User: My starting design is a 67-residue minibinder against a VOC domain-containing protein, possibly just one domain of it.

Target: MELKFSHVDVLVQDLEAACAYYARILKARISRTQVWERGGLHVRYAVALIGQERFMLVQPLAGNLKQLLDCAGEGMIYRHCYSTPDIEFAYDELIASGVQPEDENGNPLARADLQSPSGTRILWLPKQFGHFSIEILEERTLEAFIEGAFA

Starting binder: HLSRRELNQIHYALAIELLDLLERNMSAEEKAAAHGGGDPADQARIRELQQKIAETMQQIKEVKAQL

Structure prediction before any mutation:
């Protein structure tokens, strides 16, 4: 599969404060703030461009990420995110290598569920094969989403 | 006797494992049922990780107070 590094996800307690800090101190370009509420997740987020690197600053309001924030504190990178031009090929290559891709809840992701019309297609690696959480996203829809956040 | 860097590394590893368990125990069906879900072994490990994270954060605080 072809992989490009896309961004990391960072837990923050106060999204506006974090955005203002990085914009002031590191001259980061900051996208619009947006809200994601789906499947028990309720987060506010923005994309920050710092020295050509992309960061997703995430303020959880409820759900698992809120529990993590309350327990472990802010500022941690909790996910490394890569993109691929052909996510079906990436899925099939992982299966052929003996790796079962997962959904957002850590359940086995069926190939049929990868075809979901839910916007950007995403798969996660099982943590047995790595020391940190890795997600792989479809490049075309991810890049359109990030570009739109800065519009 | 661990350095601040070593304590931060332990804290990060514990937090990532905690996130993994929280995600795996919050299926869409369990969220809809919302009454007692989760694997008992995972719930026990979640509580253990929360305690270890709290202890590690306290150790980091103590090291910072020495600076």
């Amino acid at each position: 599969m072809e992989l490009k590094f896309s961004h990391v996800d960072v837990l923050v307690q106060d999204l506006e404060a974090a955005c203002a800090y990085y914009a002031r101190i590191l001259k980061a370009r900051i996208s619009r703030t947006q809200v994601w509420e789906r499947g028990g997740l309720h987060v506010r987020y923005a994309v920050a461009l710092i020295g050509q690197e992309r960061f997703m600053l995430v303020q959880p309001l409820a759900g698992n990420l809120k529990q993590l924030l309350d327990c472990a504190g802010e500022g941690m990178i909790y996910r490394h995110c890569y993109s691929t031009p052909d996510i079906e090929f990436a899925y099939d290559e992982l299966i052929a290598s003996g790796v079962q891709p997962e959904d957002e809840n850590g359940n086995p992701l069926a190939r049929a569920d990868l075809q979901s019309p839910s916007g950007t297609r995403i798969l996660w690696l099982p943590k047995q094969f790595g020391h940190f959480s890795i997600e792989i996203l479809e490049e075309r829809t991810l890049e359109a989403f990030i570009e739109g956040a800065f519009a | 006797h661990l350095s601040r860097r070593e304590l931060n590394q332990i804290h990060y590893a514990l937090a990532i494992e905690l996130l993994d368990l929280l995600e795996r125990n919050m299926s869409a069906e369990e969220k809809a049922a919302a009454h007692g879900g989760g694997d008992p072994a995972d719930q026990a490990r979640i509580r253990e990780l929360q305690q270890k994270i709290a202890e590690t954060m306290q150790q980091i605080k103590e090291v910072k107070a020495q600076l």

How does it sit?

Advisor: Every structure and outcome here comes from a computational prediction, with no binding measurements behind it.

Helix 1 of the binder supplies most of the interface. Its Y12, A15, I16, L18 and L19 cover a largely nonpolar patch formed by target L68, C71, M76 and Y78. Binder H11 and Y12 hydrogen-bond to the target backbone, while D20 and E23 form salt bridges with target K127 and R79, respectively. Binder L22 and M26 lie against target N64, and helix 2 rests on target C71 and A72.

User: What does E23->F do?

Advisor: It removes the helix 1 carboxylate that pairs with target R79. Predicted binding is reduced, and the binder has no reliable placement. Losing the charge pair is a likely cause.

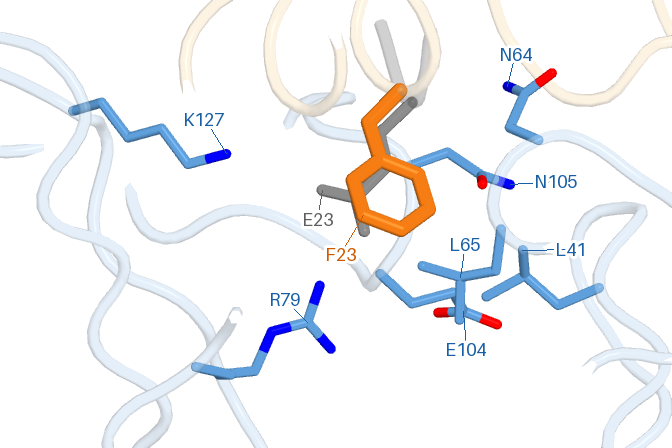
E23->F near target R79, E104 and N105, with the old side chain gray, the new one orange and target residues blue. These views use one predicted model apiece and draw its polar contacts as dashes; the text goes by what most predictions agree on, which may be fewer bonds.

User: And E23->W?

Advisor: This trades the same salt bridge for a larger ring. The design is a poorer predicted binder than the start, with an uncertain pose. Aromatic bulk seems no substitute for a negative charge beside target R79.

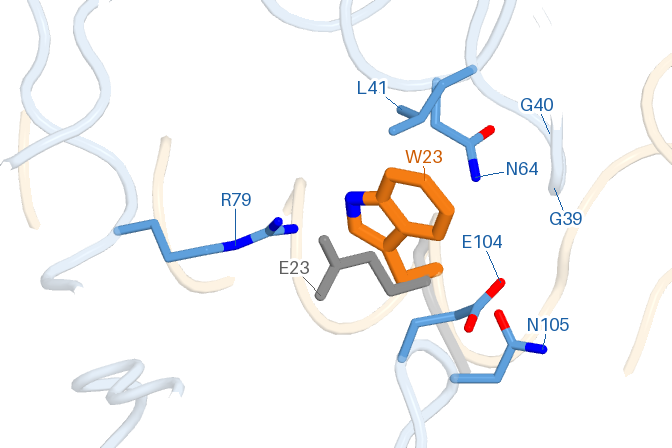
E23->W with target L41, R79 and N105.

User: What about M57->K?

Advisor: Binder M57, in helix 2, rests against target A72. The mutation is predicted to destabilize the complex. Its new contacts cannot be trusted, but a charged amine plausibly suits this small nonpolar surface less than methionine does.

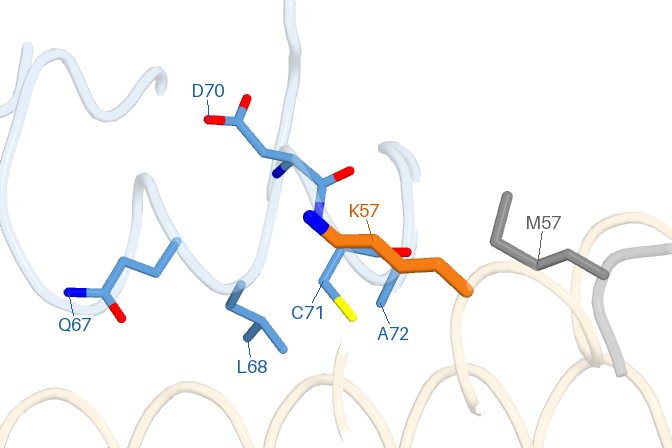
M57->K overlaid on the earlier design's pose, near target C71 and A72.

User: How does M26->Q + K52->Q fare?

Advisor: Binder M26 in helix 1 touches target N64, while K52 in helix 2 has no lasting target contact. Predicted binding is improved, so this becomes the incumbent, the design that further mutations build on. Q26 hydrogen-bonds to target N64, and Q52 stays off the interface. Pairing two amides may help, though neither mutation can be credited separately.

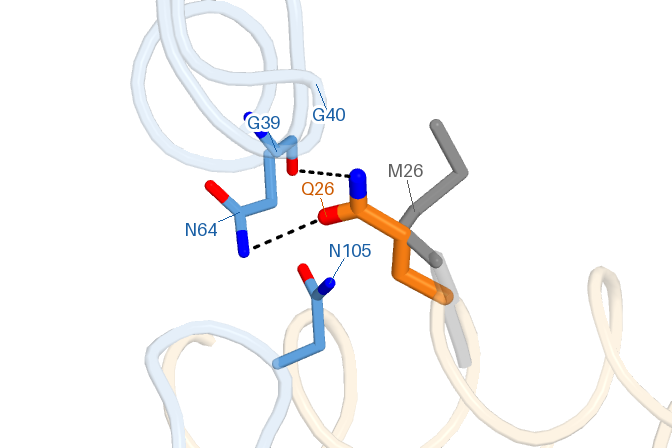
M26->Q beside target N64 and N105.

User: What happens with L19->A?

Advisor: Binder L19 reaches from helix 1 to target L68 and Y78. Predicted binding is essentially unchanged, and the incumbent keeps leucine. A19 retains the L68 contact as the pose shifts. Binder D20 and L22 now meet target H131 and L68, and binder E30 hydrogen-bonds to target N105. Meanwhile, binder H11, A15 and I16 lose packing against target A72, M76 and Y78, respectively. These gains and losses may cancel.

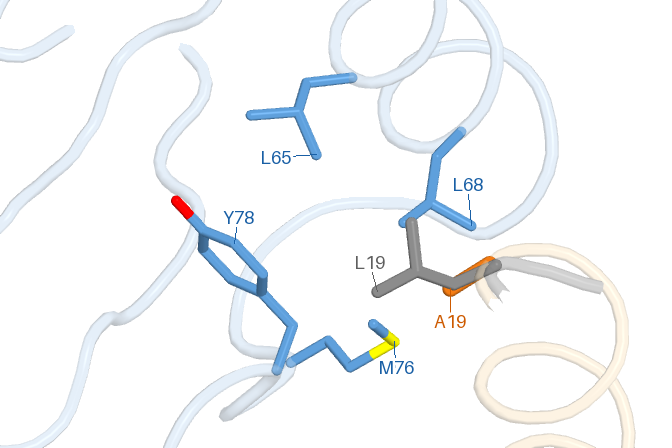
L19->A among target L65, L68, M76 and Y78.

User: And M57->A?

Advisor: This trims the helix 2 side chain lying on target A72. The result is a poorer predicted binder than the incumbent, without a dependable pose. Taken with lysine, it suggests that this position needs both reach and nonpolar character.

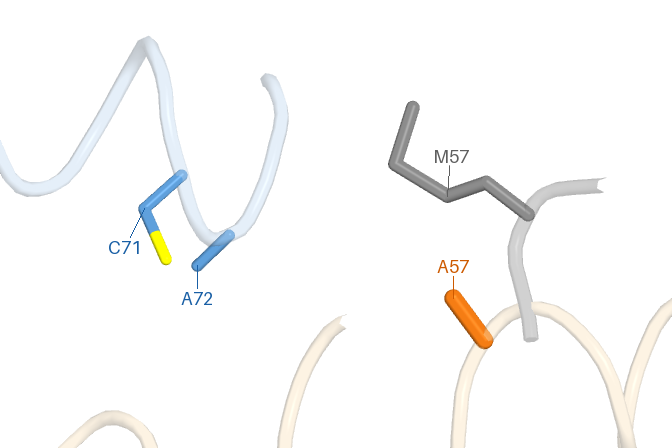
M57->A facing target C71 and A72.

User: What does I16->V change?

Advisor: In the incumbent, I16 of helix 1 contacts target M76, Y78 and S133. Valine is predicted to impair binding, and no clear arrangement emerges. Being one carbon smaller, it may leave this patch underfilled.

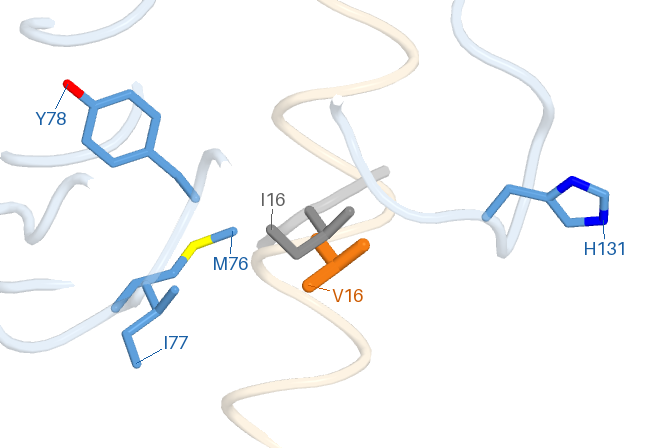
I16->V near target M76, Y78 and H131.

User: How about L18->R?

Advisor: Binder L18, also in helix 1, nestles against target L68 and C71. Predicted binding is sharply reduced. The binder cannot be placed reliably, perhaps because burying a charge against those nonpolar side chains is costly.

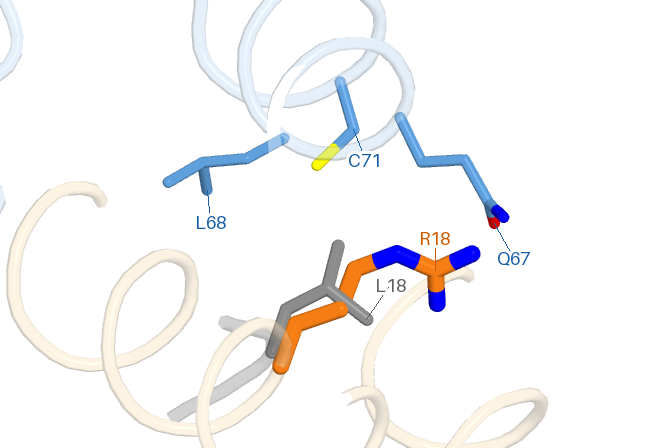
L18->R beside target Q67, L68 and C71.

User: What comes of L22->N + E23->H?

Advisor: On helix 1, L22 lies against target N64 and Q67, and E23 now pairs with both target R79 and K127. This design is a far poorer predicted binder, and its pose is unresolved. Lost leucine packing, lost negative charge or both could be responsible.

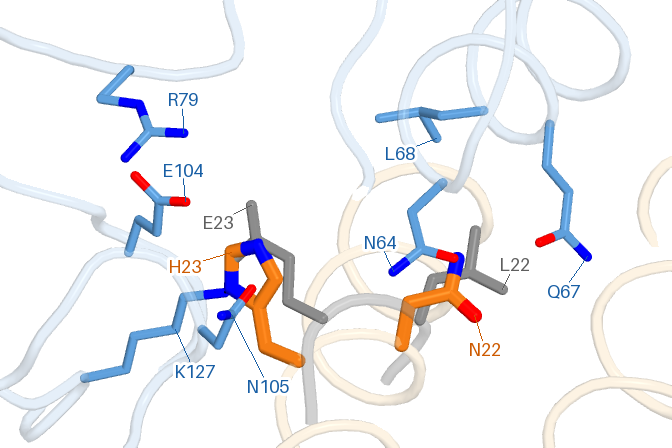
L22->N + E23->H with target N64, Q67, R79 and K127.

User: And Y12->M?

Advisor: Binder Y12 in helix 1 leans on target M76 and hydrogen-bonds to the backbone of target I77. The mutation is predicted to destabilize the complex, leaving no trustworthy contacts to inspect. Methionine has neither the ring nor the hydroxyl, so it probably cannot fill both roles.

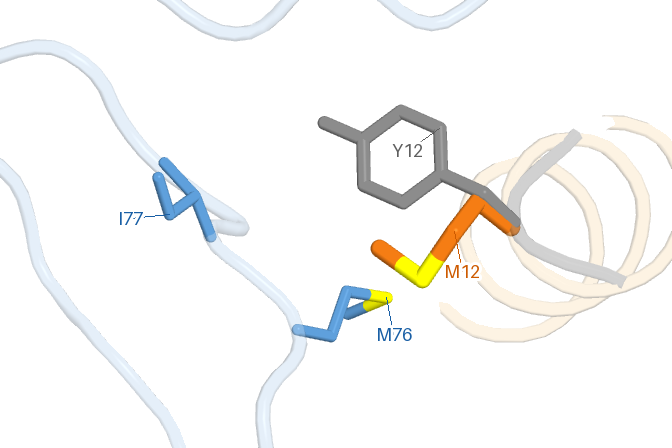
Y12->M next to target M76 and I77.

User: What about R45->E?

Advisor: Binder R45 sits in helix 2 without any persistent target contact. Predicted binding is greatly improved, making this the incumbent. E45 also stays clear of the target, but packing changes elsewhere: binder E17, L19 and M57 gain target F129, K127 and C71, respectively. Binder Q50 loses target C71, and binder I53 loses C71 and A72. The charge reversal might alter overall electrostatics or how the helices settle, but the contacts do not explain so large an effect.

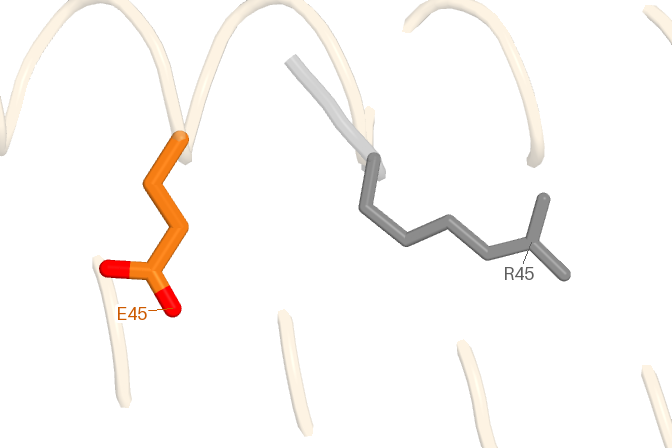
R45->E with the R45 binder overlaid on the E45 pose, and no target residue near enough to draw.

User: How does I16->M do?

Advisor: This replaces the helix 1 isoleucine touching target M76, Y78 and S133. The design is a better predicted binder and takes over as incumbent. M16 contacts target M76, Y78 and H131. Binder E17 moves from target F129 to H131, binder L19 gains target L65, and binder D20 forms a salt bridge with target K127. Binder H11 and A13 lose packing on target A72 and F129. A longer, flexible chain may fit here better than branched isoleucine or valine.

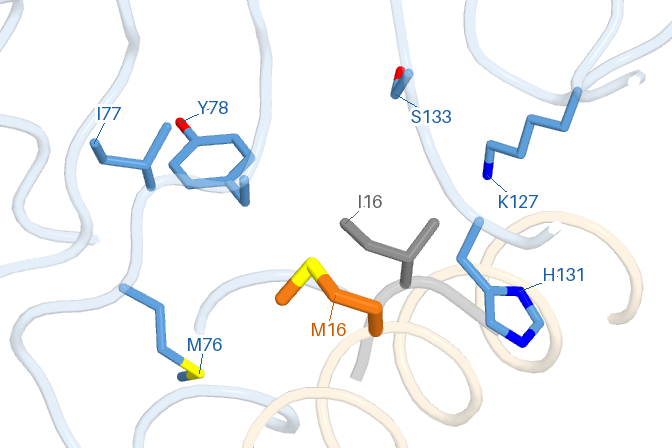
I16->M among target M76, Y78, H131 and S133.

User: What does D20->Y + L22->N do?

Advisor: Both sit in helix 1. Binder D20 pairs with target K127 and touches H131. Binder L22 contacts target N64 and Q67, with a backbone hydrogen bond to N64. Together the mutations are predicted to impair binding severely, and no credible pose results. Removing a salt bridge and a nonpolar side chain may both matter. Both designs containing N22 suffer, but neither isolates it.

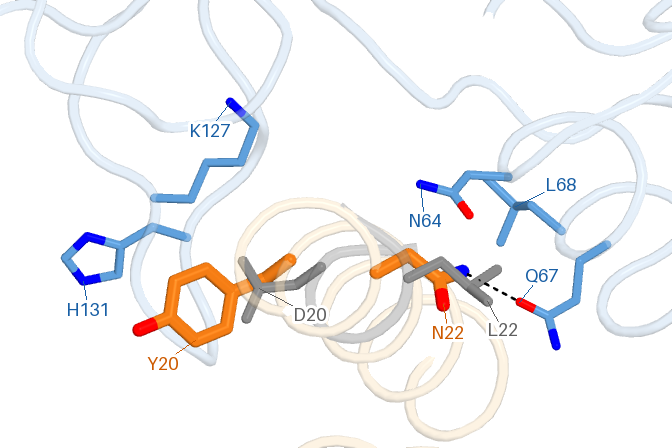
D20->Y + L22->N near target N64, Q67, K127 and H131.

User: And M16->F + S27->Y?

Advisor: In helix 1, M16 lies on target M76, Y78 and H131, and S27 hydrogen-bonds to target N107. The pair is predicted to destabilize the complex strongly. F16 keeps the same partners, Y27 rests against target N107 and P108 without the hydrogen bond, and binder L19 loses target L65. Either rigid ring might disturb the fit, and their effects cannot be separated.

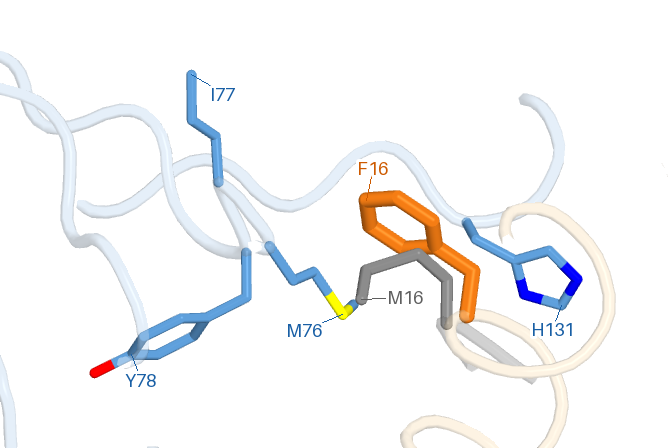
M16->F beside target M76, Y78 and H131.

User: What happens with A13->G?

Advisor: Binder A13, in helix 1, only grazes target H131. Predicted binding is about the same, so alanine stays. Glycine makes similarly marginal contact, suggesting that the methyl group adds little to the interface.

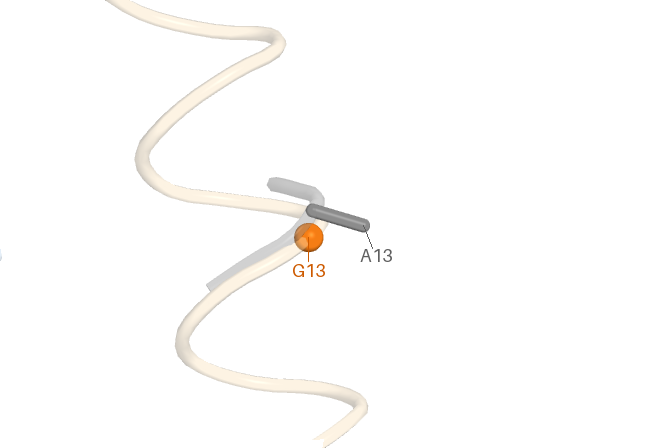
A13->G, with no target residue close enough to be shown.

User: How about Q26->N?

Advisor: In the incumbent, Q26 of helix 1 rests against target N105. Predicted binding is reduced, even though N26 hydrogen-bonds to that residue. The shorter side chain may give up packing that the new bond does not repay.

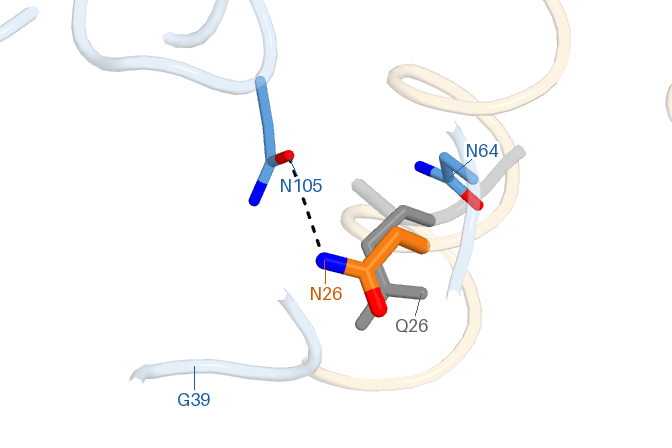
Q26->N near target G39, N64 and N105.

User: Which design comes out best, and what does this target want?

Advisor: The best carries I16->M + M26->Q + R45->E + K52->Q. It is a far better predicted binder than the start, with a confidently modelled interface.

Final binder: HLSRRELNQIHYALAMELLDLLERNQSAEEKAAAHGGGDPADQAEIRELQQQIAETMQQIKEVKAQL

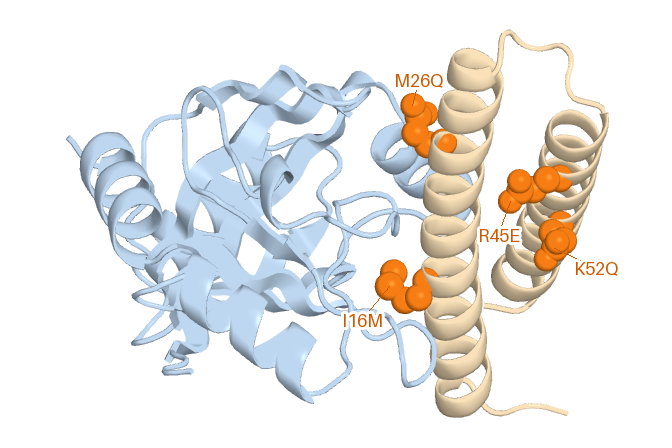
The whole final complex, with the target pale blue, the binder pale orange and side chains that differ from the start as orange spheres.

The predictions favor a nonpolar face on helix 1, with A15, M16, L18 and L19 covering target L65, L68, C71, M76 and Y78. Flexible methionine is preferred at binder position 16, while position 19 tolerates alanine with a shifted pose. Tyrosine at 12 combines packing with a hydrogen bond to the target backbone, and methionine at 57 gives helix 2 nonpolar reach toward target C71.

Around that core, they favor keeping binder D20 and E23 acidic, opposite target K127 and R79, along with leucine at 22, glutamine at 26 and serine at 27. The evidence for positions 20, 22 and 27 comes only from paired mutations. Glutamate is strongly preferred over arginine at 45, despite lying outside the interface.

They disfavor positive charge at binder positions 18 and 57, aromatic rings at 23, methionine at 12, and shorter side chains at 16, 26 and 57, as well as rings introduced at 16 and 27 together.